Side-chain swaps in a minibinder against Imm1

The site on Imm1, an immunity protein from Actinomycetes, posed a problem of mixed chemistry. An arginine-rich loop, polar side chains and small nonpolar patches all lay within a binder's reach, and any charged or polar group stripped of water would need a new partner. Every structure and binding outcome here was predicted by computation, and none came from an assay.

Target sequence: MTYTLEVWYYDGDRPKAEPVRTEPDLEAFLAYLLSHEQPHPAQIAGQGLPTVGRRNRPDRLFKLDVSPRGQVGALLYTGPIPAAVVDADSSQADAGPERQSDIAKRGAWVTRTAEPIEDAPTLYIDKATQTAFPQDAALPIALVRQALLEFQETGQRPTCVDWQQTHVV

Starting minibinder, 86 residues: MFFLFFDEDTDRRILTGDIQSDEEKVAEEVIEDVIELFEEINEDVDVEITKKPDAILLKINDFDVEIRISKILDKLHHVVVIIRKR

Predicted complex (target, then binder):
């Protein structure tokens, strides 16, 4: 099962929203962010995943900031705590949006590496308040791509990268 | 676009994001989303709302909440929500 991503980002000061369906679409999106400085971090959700509230907000969302210096990015993820004990029959989850945070708990995490990139530029969770990602959240962009591809396949927090809790969203 | 969680080690949370909505509806939609986040945490939610020219102030249980909405373009707004525990 593969989810279409919804991405929100900027063309200069103009906001853009578009679907990302294929791996080439994702590569084009990341390349655009790397070549066009963003006034705010990009936001990424998946179509068809569970929603919360009367306005059907996504129950899980990424924020992404990148820099061409060092070809790095950092992800913030908000969503359900990973369901390590969910039964293996995940094919029933394909029947449609039925889960509304059945796990009852949600969290926020940023990416983490045990080998921080020296001289990596500061990346931001929010540029209006100048709230920075920790230094060890910056990953090579190839790992960011891999994480987003995994999310596109699973609808769950990616496991191909490490995560640390954050108190800022 | 919003996620709220509580952390006993900090007394402030900041939520940011963009929302696509009509100018006359956006404030009500953001207030509703914020209240729903608190309802996920507590069964009983007491809310007082004060609208000011520059901000919307909420008192929700033991929390003070400030909402700031800035128009970017027609039907597109940047939202900052600042949450503090009293």
């Amino acid at each position: 099962m593969t989810y279409t991503l919804e991405v929100w980002y900027y063309d200069g000061d103009r906001p853009k929203a578009e679907p990302v369906r294929t791996e080439p679409d994702l590569e084009a999106f990341l390349a655009y962010l790397l070549s066009h400085e963003q006034p705010h971090p990009a936001q990424i959700a998946g179509q068809g995943l569970p929603t919360v509230g009367r306005r059907n907000r996504p129950d899980r969302l990424f924020k992404l900031d990148v820099s061409p210096r060092g070809q790095v990015g950092a992800l913030l993820y908000t969503g359900p705590i990973p369901a390590a004990v969910v039964d293996a029959d995940s094919s029933q989850a394909d029947a449609g949006p039925e889960r509304q945070s059945d796990i009852a708990k949600r969290g926020a995490w940023v990416t983490r590496t045990a080998e921080p990139i020296e001289d990596a530029p500061t990346l931001y969770i929010d540029k209006a308040t100048q709230t920075a990602f920790p230094q060890d959240a910056a990953l090579p962009i190839a790992l960011v791509r891999q994480a987003l591809l995994e999310f596109q396949e699973t609808g769950q927090r990616p496991t191909c990268v490490d995560w640390q809790q954050t108190h800022v969203v | 676009m919003f996620f709220l969680f509580f952390d006993e080690d900090t007394d402030r949370r900041i939520l940011t994001g963009d929302i696509q909505s009509d100018e006359e509806k956006v404030a009500e939609e953001v207030i509703e989303d914020v209240i729903e986040l608190f309802e996920e945490i507590n069964e009983d939610v007491d809310v007082e709302i004060t609208k000011k020219p520059d901000a919307i102030l909420l008192k929700i249980n033991d929390f003070d909440v400030e909402i700031r909405i800035s128009k970017i373009l027609d039907k597109l707004h940047h939202v900052v929500v600042i949450i503090r525990k009293r």

In the starting model, the binder's first helix presented acidic side chains to target R54, R55 and R57, while its first strand ran past target K63, D126, H167 and V169. A script chose the swaps, all in the binder, and applied each set to the best design so far.

The first candidate combined D33->E and E40->Y in the first helix with I72->D in the fourth strand. Binder D33 had formed salt bridges with target R55 and R57, E40 had paired with target R106, and I72 had grazed target Y10 and D13. Relative to the starting design, the swaps did not appreciably alter the predicted association and were not kept. E33 retained its salt bridges, Y40 had no lasting partner, and D72 rested against target P15. Binder E32 gained a bridge to target R55, so gains and losses may have balanced.

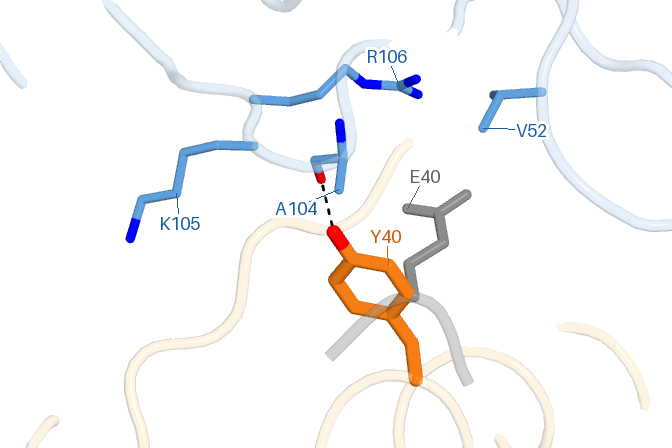
E40->Y, with the old side chain gray, the new one orange, and target V52, A104, K105 and R106 blue. Here and below, any dashes link polar atoms that lie close in one sampled model; a bond that most other predictions lack is treated as absent in the text.

Next came F5->L, at a loop residue that had leaned on target A108. I flagged it as probably indistinguishable from the starting design in predicted binding, and it was set aside. Leucine lay against target G107 and A108, suggesting that a smaller nonpolar group could cover this patch as well as the ring.

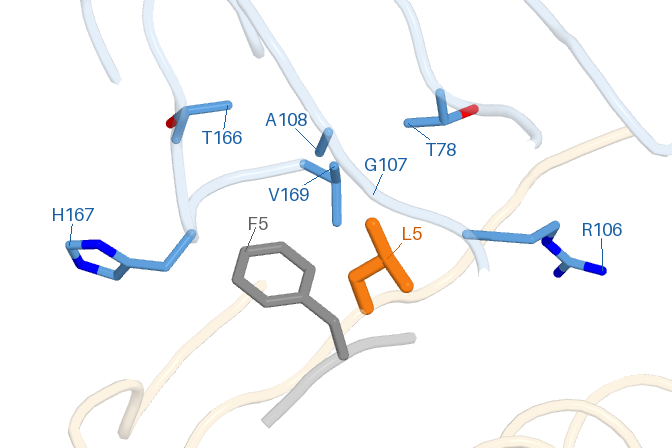
F5->L near target R106, G107, A108 and H167.

The swap E40->L replaced the helix glutamate that had paired with target R106. I called it neutral for predicted binding, and E40 stayed. Leucine only brushed target V52 and G53. Binder E36 lost its bridge to target R57, while binder E32 and L76 picked up target R55 and Y10, respectively. The pairing with R106 therefore looked dispensable.

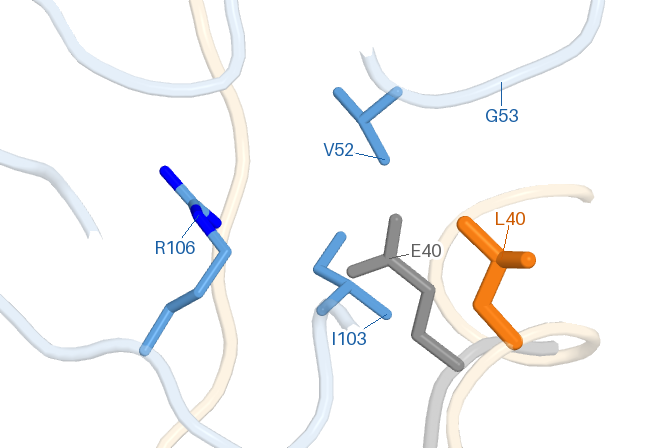
E40->L beside target V52, G53, I103 and R106.

Another candidate carried T16->K, D33->Y and E40->K. In the first strand, T16 had hydrogen-bonded to target K63 and D126. D33 had paired with target R55 and R57, and E40 with target R106. The candidate's affinity was estimated to be far lower than the starting design's, and it was dropped. It could not be placed reliably on the target. Losing threonine's hydrogen bonds and making the helix more positive opposite arginines were both plausible causes, but could not be separated.

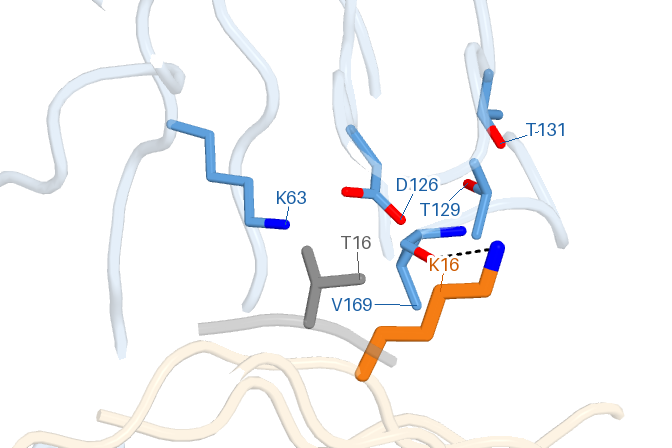
T16->K among target K63, D126, T129, T131 and V169.

F5->S and E40->Q changed the ring lying on target A108 and the acid paired with target R106. Together they weakened the predicted association and were discarded. The modelled binding arrangement was uncertain. Since position 40 had tolerated other uncharged residues, I suspected the small, polar serine, although no candidate tested it alone.

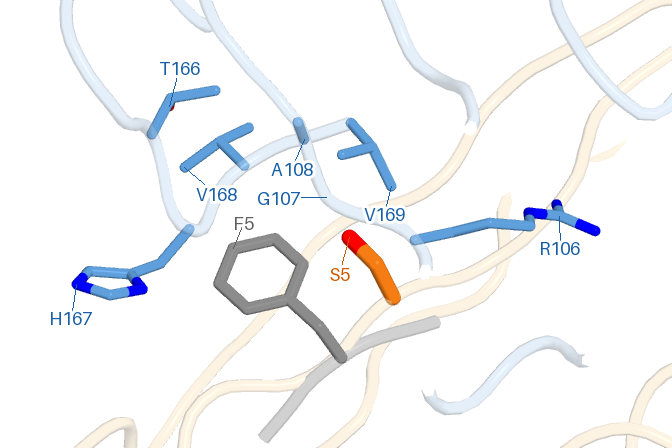
F5->S near target G107, A108, H167 and V169.

R13->L replaced a first-strand arginine that had rested against target H167. I flagged it as probably looser than the starting design in the prediction, and it was not adopted here. No dependable model of the complex emerged, so contacts could not explain the loss.

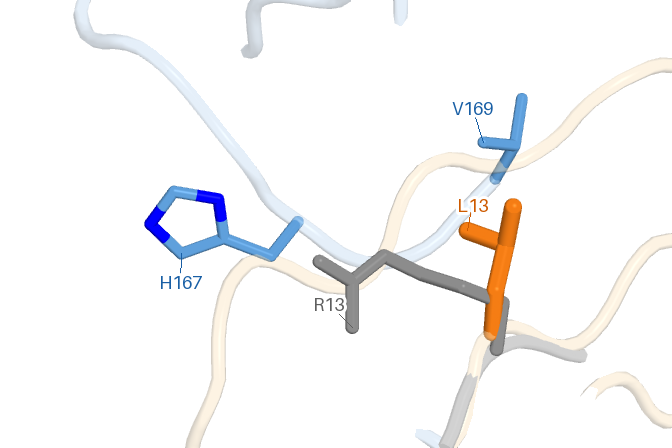
R13->L laid onto the earlier design's pose, beside target H167 and V169.

E32->L removed a helix glutamate that had lain along target R54 and formed a salt bridge with it. I rated it neutral for predicted binding, and the starting design stood. Leucine made only glancing contact with R54, and binder F3 lost contact with target T78. The bridge apparently added little, as can happen when water competes for an ion pair.

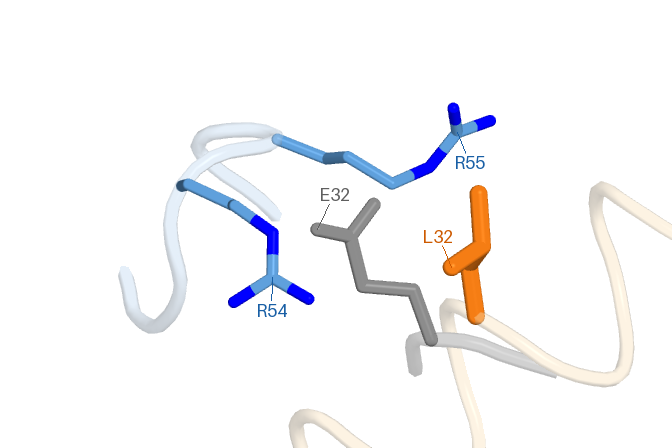
E32->L with target R54 and R55.

E36->P came with H78->V. Helix residue E36 had touched target G53, hydrogen-bonded to the backbone of target R54 and paired with target R57. H78, in the fifth strand, had sat against target H40. Estimated affinity was lower than the starting design's, and both swaps were left behind. The placement was unreliable. Proline could have distorted the helix as well as removing the acid, though valine might also have contributed.

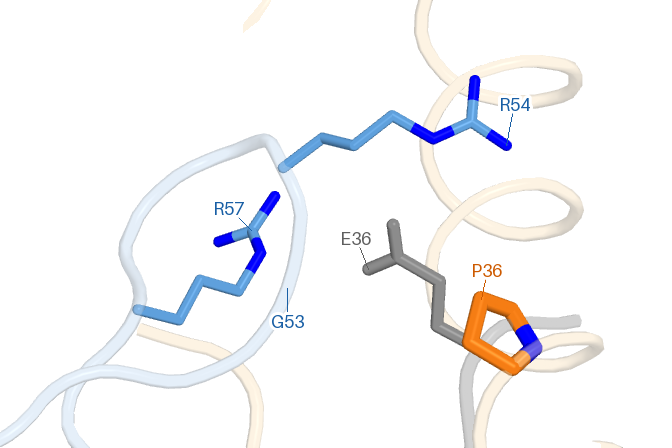
E36->P with target G53, R54 and R57.

E36->R alone reversed the charge that had faced target G53, R54 and R57. It weakened the predicted association and was rejected. Without a trustworthy structure, I could only infer the cause: arginine would repel the target's arginines and could not accept a backbone hydrogen bond as glutamate can.

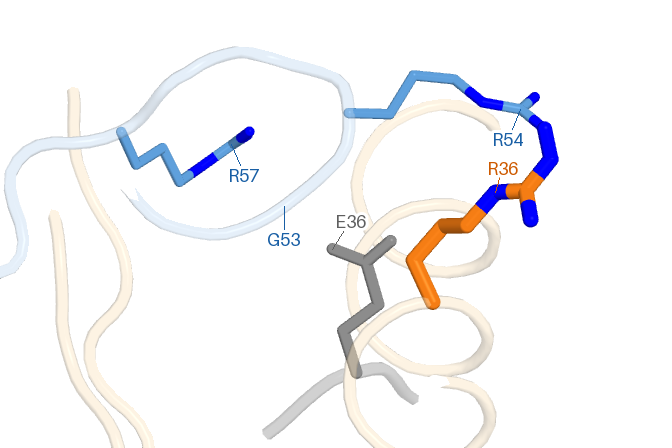
E36->R beside target G53, R54 and R57.

D7->M changed a loop residue with no persistent target contact. I marked it as probably indistinguishable from the starting design in computed binding, and D7 remained. Methionine skimmed target A108, T166 and H167, presumably burying too little surface to matter.

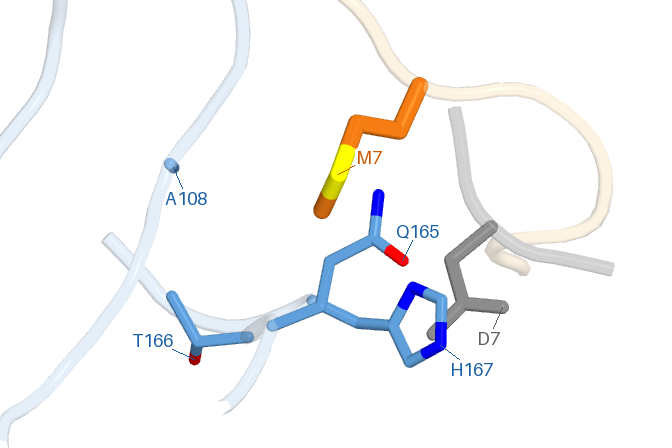
D7->M near target A108, Q165, T166 and H167, with the old binder laid onto the new pose.

T16->G, E36->Q and H78->M arrived together. T16 had bonded to target K63 and D126, E36 had engaged target G53, R54 and R57, and H78 had touched target H40. I called the set a loser for predicted binding, and it was not retained. Its position on the target was unresolved. Glycine may have loosened the strand, and glutamine could not form a salt bridge, but no single swap could be blamed.

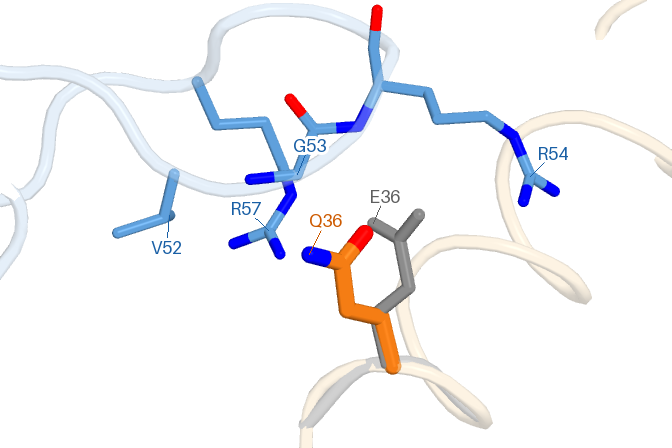
E36->Q laid onto the earlier design's pose, with target V52, G53, R54 and R57.

I14->K and I19->L both altered the first strand, where I14 had lightly touched target V168 and V169, and I19 had grazed target R55. Affinity was estimated to be higher than the starting design's, and this candidate became the best design so far. K14 hydrogen-bonded to target T129 and T131, and its backbone bonded to that of target V169. L19 had no regular partner, while binder E29 and E32 gained interactions with target R55. Lysine's long reach to the threonines seemed the likelier explanation, although neither swap was tested separately.

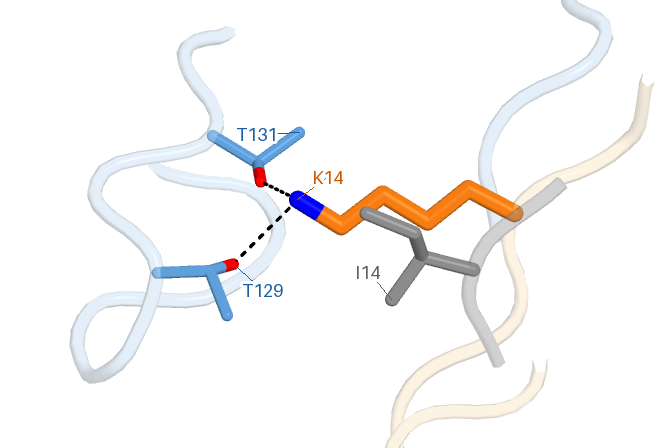
I14->K with target T129 and T131.

On that background, F3->S replaced a loop phenylalanine that now rested on target D59. It left the predicted association about the same and was not carried forward. Serine touched target L61 and hydrogen-bonded to target T78, perhaps an even trade for the ring's contact.

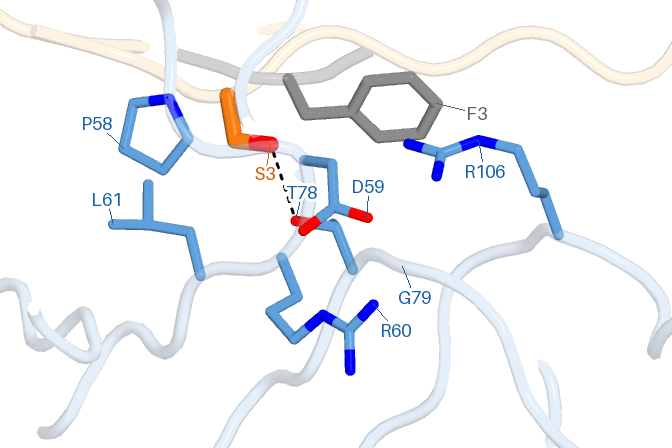
F3->S near target D59, L61 and T78.

L37->A shortened a first-helix residue that had no sustained contact with the target. I flagged it as probably tighter than the best design so far in the prediction, and it was kept. Alanine also lacked a target partner. Elsewhere, binder M1 reached target Q43, and binder E29 exchanged a backbone hydrogen bond for a salt bridge with target R55. Binder E32 lost its bridge to R55, and binder I72 left target H40. The helix may have settled differently, but these contacts did not clearly explain the gain.

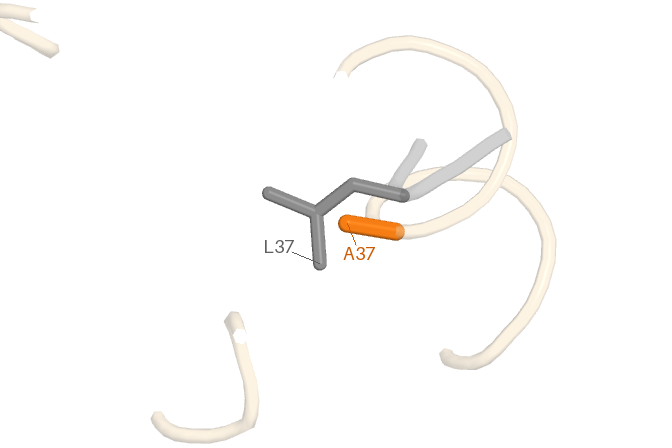
L37->A, with no target residue close enough to be drawn.

L73->Q changed a fourth-strand leucine that by now only brushed target D13 and P15. I called it a winner for predicted binding, and it joined the best design so far. Glutamine made the same faint contacts, and binder M1 lost target Q43. A polar side chain may have suited the neighbouring aspartate better, though the contacts left the improvement unexplained.

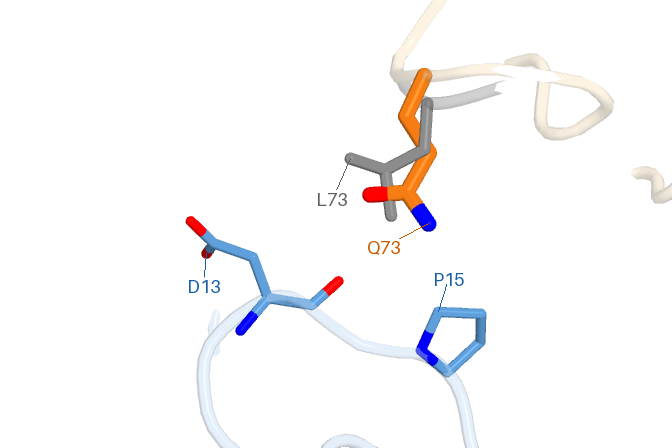
L73->Q beside target D13 and P15.

R13->L, D18->V and N42->F were then combined. In the first strand, R13 had hydrogen-bonded to the backbone of target T166, and D18 to target Y10. Loop residue N42 had no consistent target contact. Estimated affinity was higher than that of the best design so far, and all three swaps were kept. L13 lay against target H167 and V18 against target H40, while F42 found no stable partner and binder M1 lost a contact with target W8. Nonpolar contact with the histidine rings may have helped. However, R13->L alone had hurt the starting design, so its effect either depended on context or was outweighed by the other swaps.

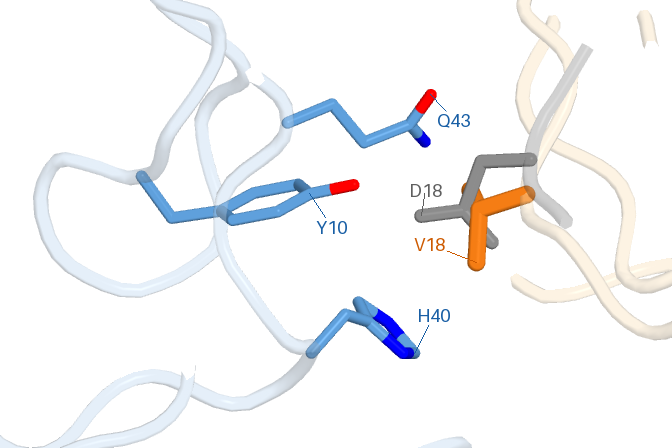
D18->V with target Y10, H40 and Q43.

That candidate was the best overall, carrying R13->L, I14->K, D18->V, I19->L, L37->A, N42->F and L73->Q. Its predicted binding was far better than the starting design's, and its interface was modelled with confidence.

Final sequence: MFFLFFDEDTDRLKLTGVLQSDEEKVAEEVIEDVIEAFEEIFEDVDVEITKKPDAILLKINDFDVEIRISKIQDKLHHVVVIIRKR

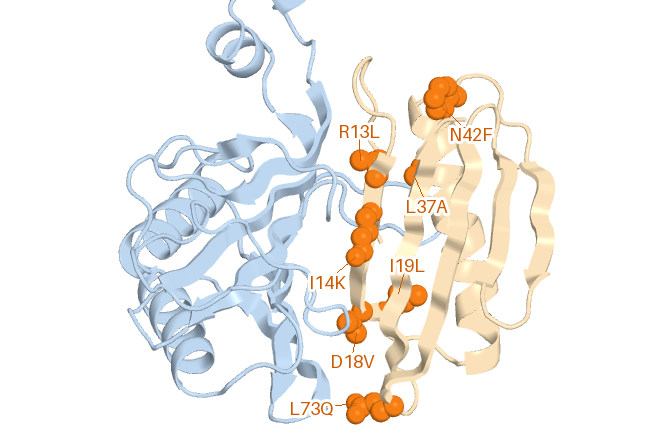
The final complex, with the target pale blue, the binder pale orange and side chains that differ from the start as orange spheres.

The predictions favored a binder with an acidic helix face opposite the target's arginine loop. In the final model, binder E29 paired with target R55, D33 with target R55 and R57, and E36 with target R54 and R57. The case for an acid was clearest at binder position 36. Position 33 accepted glutamate within a combined swap, while the acids at 32 and 40 were individually replaceable.

They also favored a first strand hydrogen-bonded along the end of the target chain. Binder K14 paired backbone to backbone with target H167 and V169 and also bonded to target T131, while binder T16 bonded to target K63 and V169. Nonpolar side chains accompanied these bonds: binder L13, L15 and V18 against target H167, V169 and H40, respectively, and phenylalanine or leucine at binder position 5 over target G107 and A108. Alanine at binder position 37 and glutamine at 73 each helped alone, and in the final model Q73 bonded to the backbone of target D13. Binder L76 covered target P15, and binder H78 bonded to target D126.

The predictions argued against a positive charge at binder position 36, and against leucine at 13 as a lone change to the starting design. Less firmly, because the swaps came in groups, they disfavored replacing T16 or H78, removing the acid at 33, placing proline or glutamine at 36, and putting lysine at 40 or serine at 5.